Tuning a minibinder against a Chlorobium Rap1a domain protein

The starting design was an 89-residue minibinder with three helices, lying against a Rap1a immunity protein domain-containing protein from Chlorobium sp. Every structure and binding effect described here was predicted by computer, and none was measured in the lab.

Target sequence: MKKILLVVTLCLLSFQTAQAEFKTGNGLVATWREYQKSCTGKTYNPNDDGFYTGYIAAVCDSSTHILFSIPEGATLGQACDVVGKWLDGHPEEWNKPAQQLVVKALKEAFPLGKKSAKRK

Starting binder sequence: GLVRRFLARLAATQARQVEELRRRGASEKIVREFDRRFHETFYGLAAYLRDLRASPEYSPEEVREIIRALIARGASRFSSLFRYFLSRA

Folding the sequences together gives this model.
């Protein structure tokens, strides 16, 4: 019981710390670079690698079939790569909010309208 | 509120899942990898929820729908993570 309470407290403190930081494309790109390093066996920052993976997963889980349509067979790694390659190609947008860029990249790769039309 | 209660529930569930992995004989390597995976994902998810709630792009109704979808699917993602590590124990 005391261990569970401690873990819950630490996780809630992490959420409050995240609330103090606003993420832009510049910050997201930095985490994308660490994700790439982890995928190629290089020395990497595991906090930034995990942040990138978790951020992309959260956008996918919250918004698929609402803002875009991730195909049933697509993996989280595929979504992470789609977003990362989009960021690499659009440095002029890196000053914008990170969530906005992730949504834009996923909308371009997995448009909602075509998938919704097939399902209905 | 709703977001805080969801995050607290995830953290409490993860703590119980770590104990269960150990009871089932999982190696400390497996337990540490599960714990690392959870915390990495949790931090990114928490940052997204902060950014979403601060975004001017979505109506309050859209934000609620997005948060409800995340709660439904996010819990499933963490349950699937646990089942994966159980199968490796």
């Amino acid at each position: 019981m005391k261990k569970i309470l401690l873990v819950v407290t630490l996780c809630l403190l992490s959420f409050q710390t995240a609330q103090a930081e606003f993420k832009t494309g510049n910050g997201l790109v930095a985490t994308w670079r660490e994700y790439q390093k982890s995928c190629t066996g290089k020395t990497y920052n595991p906090n930034d690698d995990g942040f990138y993976t978790g951020y992309i997963a959260a956008v996918c889980d919250s918004s698929t079939h609402i803002l875009f349509s991730i195909p049933e067979g697509a993996t989280l790694g595929q979504a992470c790569d789609v977003v990362g390659k989009w960021l690499d190609g659009h440095p002029e947008e890196w000053n914008k909010p990170a969530q906005q860029l992730v949504v834009k990249a996923l909308k371009e790769a997995f448009p909602l309208g075509k998938k919704s039309a097939k399902r209905k | 509120g709703l977001v805080r209660r969801f995050l607290a529930r995830l953290a409490a569930t993860q703590a119980r899942q770590v104990e269960e992995l150990r009871r089932r004989g999982a190696s400390e390597k497996i337990v540490r990898e599960f714990d690392r995976r959870f915390h990495e994902t949790f931090y990114g998810l928490a940052a997204y929820l902060r950014d979403l709630r601060a975004s001017p792009e979505y109506s309050p109704e859209e934000v609620r729908e997005i948060i409800r979808a995340l709660i439904a699917r996010g819990a499933s993602r963490f349950s699937s993570l646990f089942r994966y590590f159980l199968s490796r124990a």

The binder's first helix ran along a greasy stretch of the target, from I4 to F15. Its second helix crossed target G50, F51, G54 and Y55, and binder Y48 reached toward target A58, V59 and S62. The following loop touched target Q99 and Q100, and the third helix covered target D61 and S62. Each mutant was built on the working design, the best one so far, and compared with it.

1. The first mutant combined D51E and R53D in the second helix. Binder D51 had hydrogen bonded to target Y55 and rested against Q99, while binder R53 only grazed target F15. The mutant was predicted to bind worse and was dropped. It had no reliable placement on the target, so contacts could not show which substitution was responsible.

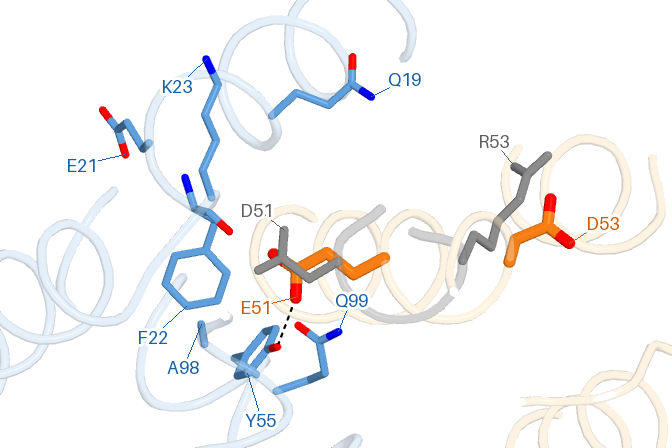
D51E and R53D near target F22, Y55 and Q99, with old side chains in gray, new ones in orange and target residues in blue. These views use one predicted model apiece and draw its polar contacts as dashes; a bond that most other predictions lack is treated as absent in the text.

2. R50Y and L70F introduced aromatic rings. Binder R50 had lain against target A18 and Q19, and binder L70 against target A58 and S62. Predicted affinity fell, and the starting design stayed. The docking was again uncertain; the rings may have been awkward to accommodate, but no trustworthy contacts supported that guess.

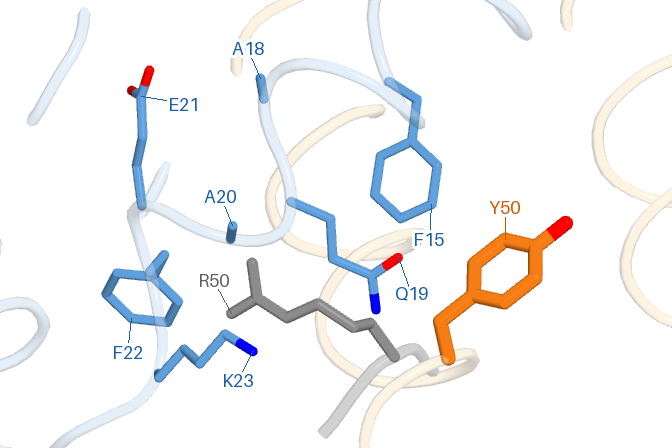
R50Y beside target F15, A18, Q19 and E21.

3. Next came R36Q and E40G in the second helix. Binder R36 had brushed target Y44, and binder E40 sat against target G50, close to the negative charge of D49. Computed binding went up sharply, and this became the working design. Q36 packed on target P46, and G40 made a backbone-to-backbone hydrogen bond with target F51. Nearby, binder E33 gained a hydrogen bond to target Y44, although the first helix lost some packing. Removing the glutamate plausibly relieved repulsion and let the helices approach, but the two substitutions were not tested separately.

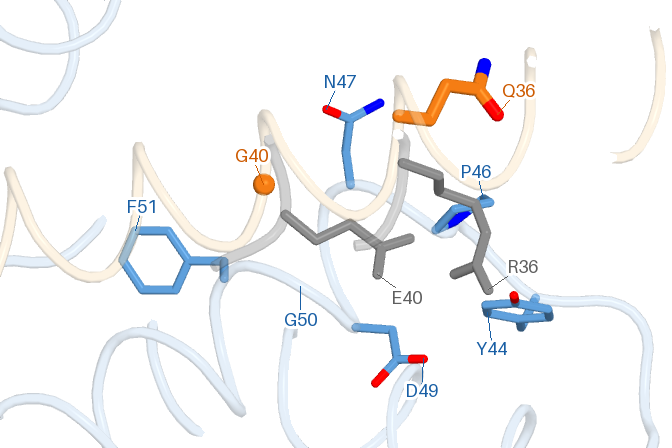
E40G and R36Q with target Y44, P46, D49, G50 and F51.

4. A15Y enlarged a first-helix alanine that by then had no steady target contact, and Y43Q replaced a tyrosine lying on target F51. The pair was predicted to bind better, and both were carried forward. Y15 reached target K3, I4 and V7, while Q43 stayed on target F51 and added a hydrogen bond to N47. The gain could have come from the ring covering nonpolar surface, the amide finding a polar partner, or both.

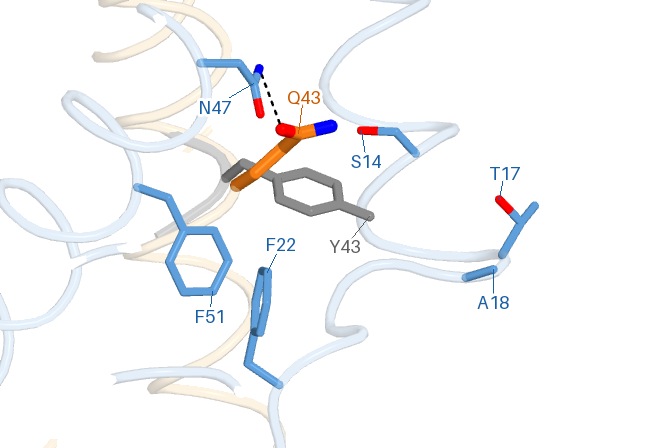
Y43Q near target F22, N47 and F51.

5. L7E and A12R put charges into the first helix, where binder L7 had touched target F15 and binder A12 had touched target I4. Predicted affinity hardly moved, so the working design stood. Neither new side chain held a steady contact, and neighboring packing thinned while the second helix picked up some. Charges suit a greasy surface poorly, so the tolerance suggested that these contacts contributed little.

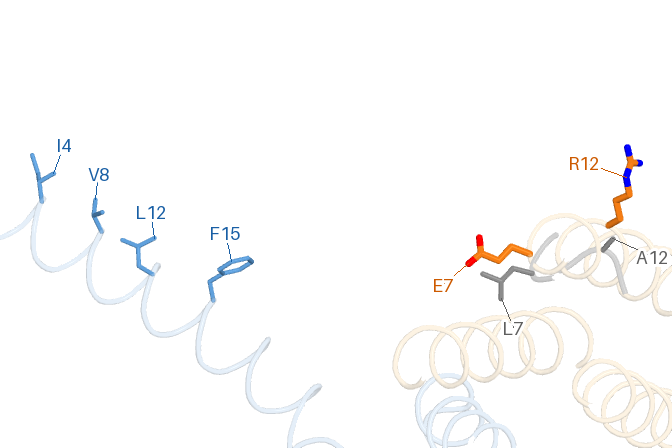
A12R and L7E opposite target I4, V8, L12 and F15.

6. This mutant paired T41R with R73K. Binder T41 had hydrogen bonded to the backbone of target G50. Binder R73 had bonded to the backbone of target D61 and packed on D61 and T64. Computed binding stayed about level, and neither was kept. R41 retained the backbone-to-backbone bond, lay across target G50 and G54 and hydrogen bonded to T53, whereas K73 merely touched target D61. A gain at one site may have offset a loss at the other.

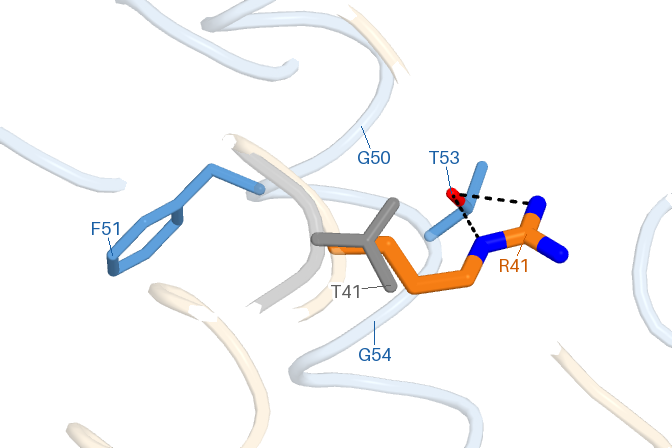
T41R with target G50, F51, T53 and G54.

7. R73P and Y84H altered the third helix. Binder R73 still held target D61 and T64, while binder Y84 hydrogen bonded to target Y35 and packed on T53, L76 and G77. The mutant was predicted to bind about equally well and was set aside. P73 had no lasting contact, H84 leaned on target Y35 and L76, and binder R77 traded its salt bridge with target D61 for a backbone hydrogen bond. Since proline also tends to disturb helices, the contacts did not explain the tolerance.

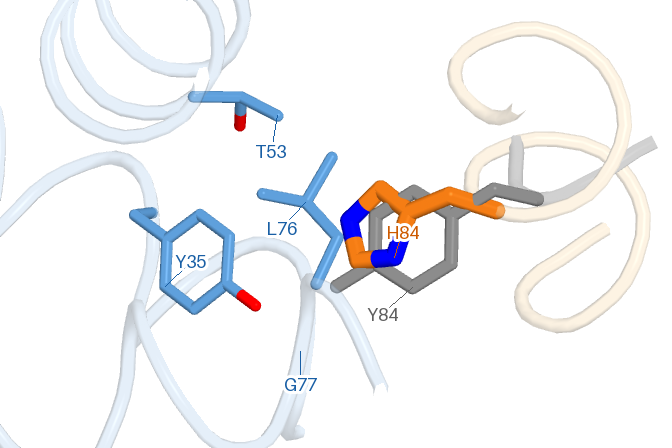
Y84H among target Y35, T53, L76 and G77.

8. R37K and A46E followed. Binder R37 had hydrogen bonded to target S38 and Y44, packed on Y44 and P46, and formed a salt bridge with D49; binder A46 touched target F15. There was no real change in predicted affinity, and the pair was not adopted. K37 lost the hydrogen bonds but kept the salt bridge, and E46 found no steady partner. Positive charge near target D49 may have mattered more than which side chain supplied it.

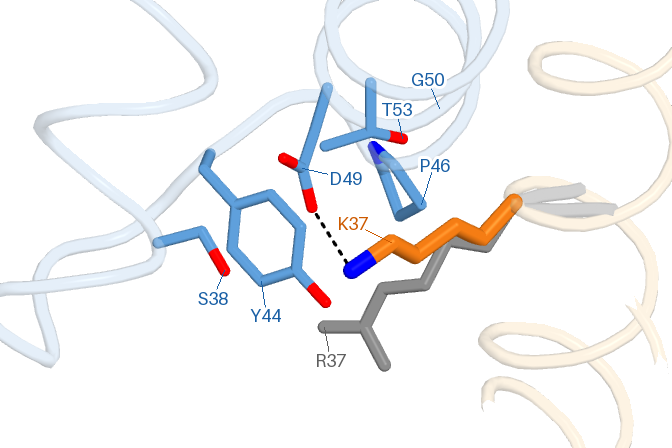
R37K with target S38, Y44, P46 and D49.

9. D51E and L70F returned, this time together. Binder D51 had been hydrogen bonded to target Y55, and binder L70 packed on target A58 and S62. Computed binding went down, leaving the working design unchanged. Yet E51 kept its bond and also reached target F22 and the K23 backbone, while F70 added target D61. Binder E57 and Y58 lost contacts with target Q100 and Q99, so the longer side chains may have shifted the loop. Neither could be blamed alone.

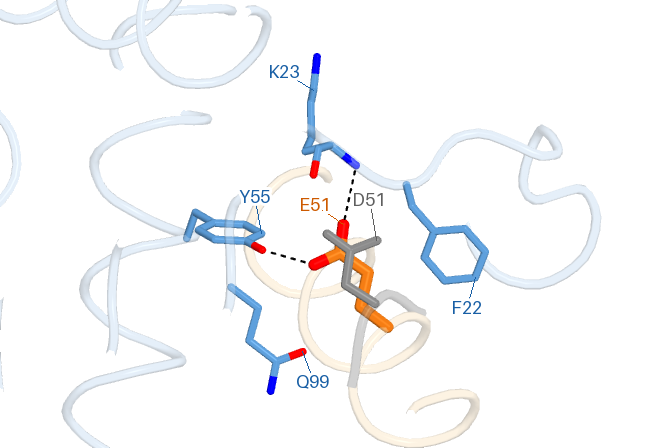
D51E near target F22, K23, Y55 and Q99.

10. T41R was tried again, now with Y84E. Binder T41 had bonded to the target G50 backbone, and binder Y84 had contacted target Y35, T53, L76 and G77. Predicted affinity rose, and both joined the working design. R41 again spanned target G50 and G54 and bonded to T53, while E84 had no steady contact. The arginine's reach was a plausible benefit, perhaps helped by the tyrosine leaving T53. Because T41R had brought no gain alongside R73K, the credit belonged to the pair.

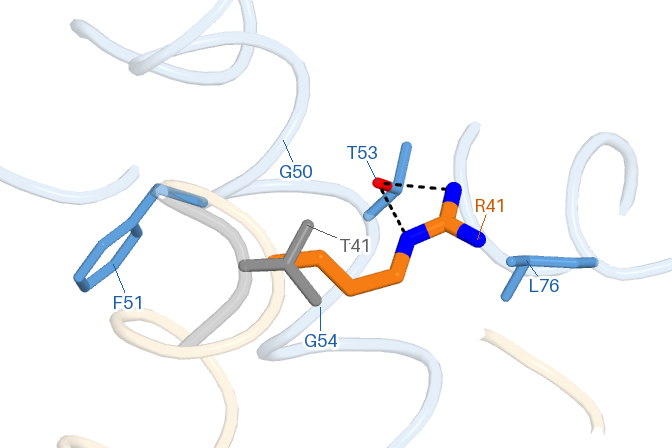
T41R with target G50, T53, G54 and L76.

11. G44L and I66Y added bulk to the second and third helices. Binder G44 had just skimmed target F51, G54 and Y55, and binder I66 packed on target S62. The mutant was predicted to bind far worse and was discarded. No dependable arrangement of the complex emerged. A leucine might have wedged the closely spaced helices apart, though the tyrosine could also have been at fault.

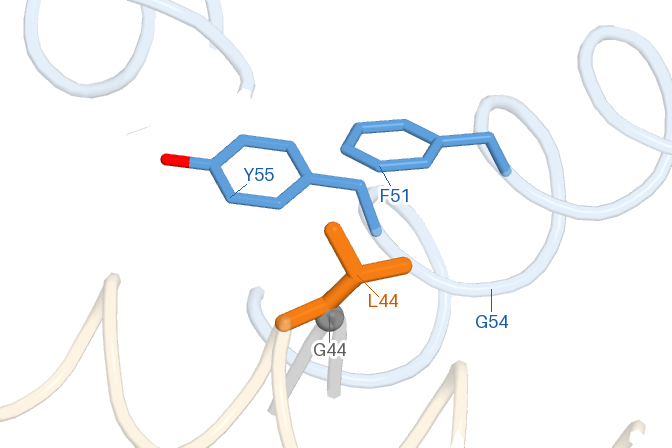
G44L facing target F51, G54 and Y55.

12. R4K and E33Q were chemically modest substitutions. Binder R4 had lightly touched target L12 and Q16, while binder E33 hydrogen bonded to target Y44 and packed on Y44 and P46. Predicted affinity fell, and neither was retained. K4 still grazed target L12, but Q33 lost Y44 and only brushed P46. A carboxylate accepts a tyrosine's hydrogen bond more strongly than an amide does, making E33Q the likelier, though unproven, cause.

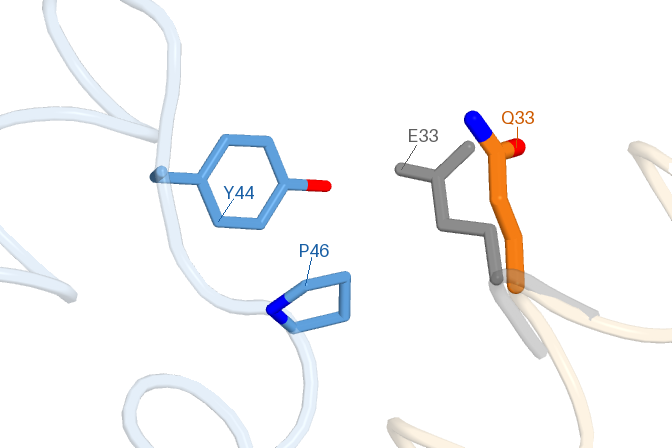
E33Q beside target Y44 and P46.

13. L70E was tested alone, replacing the leucine that covered target A58 and S62. Computed binding went down, so the leucine stayed. E70 still touched target A58 but brought its negative charge close to D61, and binder A69 lost its packing on target S62. Repulsion and the loss of a nonpolar cover were the likely costs.

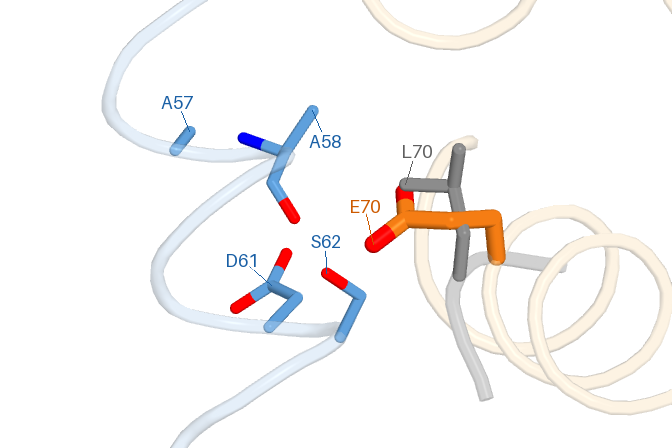
L70E near target A57, A58, D61 and S62.

14. Q43V and E57M swapped polar residues for nonpolar ones. Binder Q43 had bonded to target N47 and packed on F51, and binder E57 rested on target Q100. The mutant was predicted to bind much as before and was not kept. V43 held on to target F51, while M57 had no stable contact. The N47 bond appeared dispensable; packing on F51 was what tyrosine, glutamine and valine all shared.

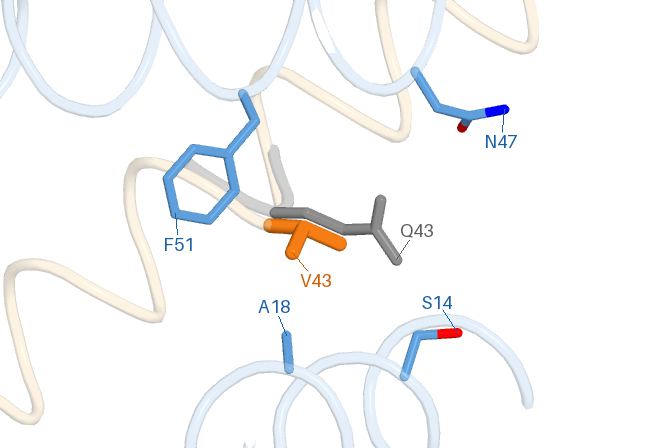
Q43V near target A18, N47 and F51.

15. A8K and Q14M revisited the first helix. Binder A8 had only faint contact with target V8 and L12, as did binder Q14 with target C11. Computed binding was essentially unchanged, and so was the working design. K8 settled on no partner, and M14 packed on target I4. Binder L7, A11 and Y15 each lost some packing, so contacts seemed to have been traded without net benefit.

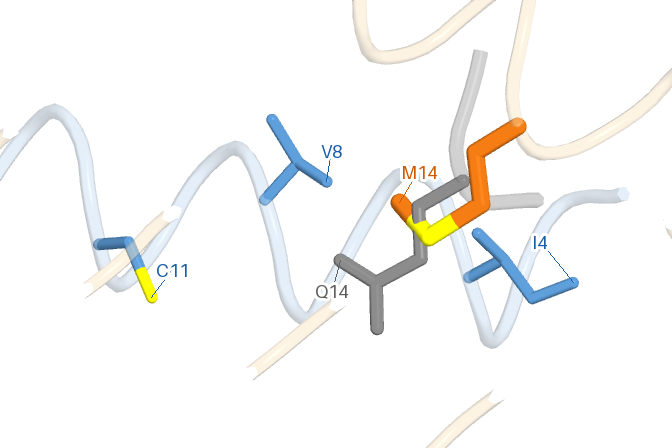
Q14M opposite target I4, V8 and C11.

16. A8W came with L45S. Both old residues had made only light contact, binder A8 with target V8 and L12, and binder L45 with target G54, Y55 and A58. This mutant was predicted to bind worse and was left behind. W8 packed on target L5, V8 and L12, and S45 bonded to the target G54 backbone, so the new contacts did not explain the drop. Losing the leucine may have weakened the binder's own core.

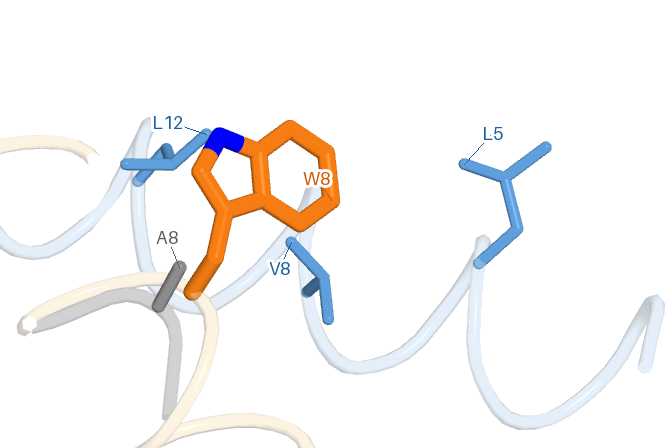
A8W with target L5, V8 and L12.

17. E57K reversed the charge of the loop residue touching target Q100, and R77A trimmed an arginine that packed on target A57 and D61 and formed a salt bridge with D61. Predicted affinity held roughly steady, and neither was taken forward. K57 had no persistent contact, and A77 barely reached target A57 and L76. The salt bridge seemed expendable, perhaps because water competes well for exposed charges.

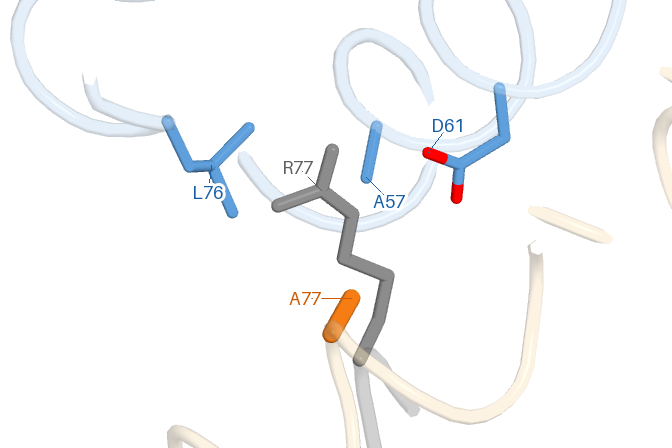
R77A near target A57, D61 and L76.

18. I66M, a single substitution, replaced the isoleucine resting on target S62. Computed binding went up, and the mutant became the working design. M66 packed on the same serine, so no new partner explained the gain. Unbranched, flexible methionine may have fitted the surface more comfortably, and it generally suits a helix better than isoleucine.

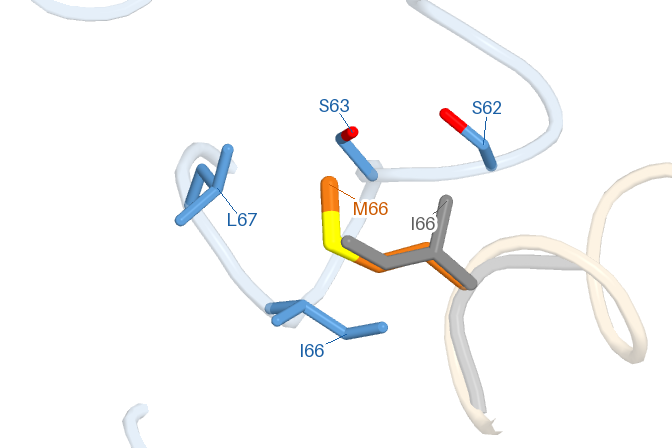
I66M with target S62, S63, I66 and L67.

That mutant was the best design overall, carrying A15Y, R36Q, E40G, T41R, Y43Q, I66M and Y84E. It was predicted to bind far better than the start, with a confidently modelled interface.

Final binder sequence: GLVRRFLARLAATQYRQVEELRRRGASEKIVREFDQRFHGRFQGLAAYLRDLRASPEYSPEEVREMIRALIARGASRFSSLFREFLSRA

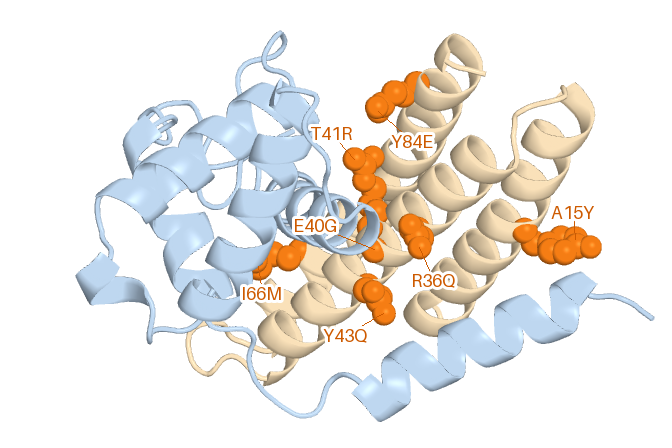
The whole final complex, with the target in pale blue, the binder in pale orange and side chains that differ from the start as orange spheres.

For this target, the predictions favored a second helix lying close along target G50, F51 and G54, with glycine at binder positions 40 and 44. Around those, the best design used E33 to bond to target Y44, Q36 against target P46, a positive residue at 37 for target D49, and R41, which arrived with E84, reaching target T53. Position 43 accepted polar or nonpolar side chains that packed on target F51. Binder D51 bonded to target Y55, and binder Y48, never varied, covered target Y55 through S62.

Over target A58 and S62, the predictions favored flexible nonpolar side chains, methionine at binder position 66 and leucine at 70. Binder Y15 covered the start of the target's first helix, although it was never tested alone. Binder positions 7, 12, 46, 57, 73 and 77 tolerated losing their contacts in the pairs tried.

The clearest thing to avoid was negative charge at binder position 70, beside target D61, and probably at 40, beside target D49. Bulk at 44, aromatic rings at 66 or 70, glutamate at 51, and the loss of E33 or L45 all accompanied lower predicted affinity, though only in paired substitutions.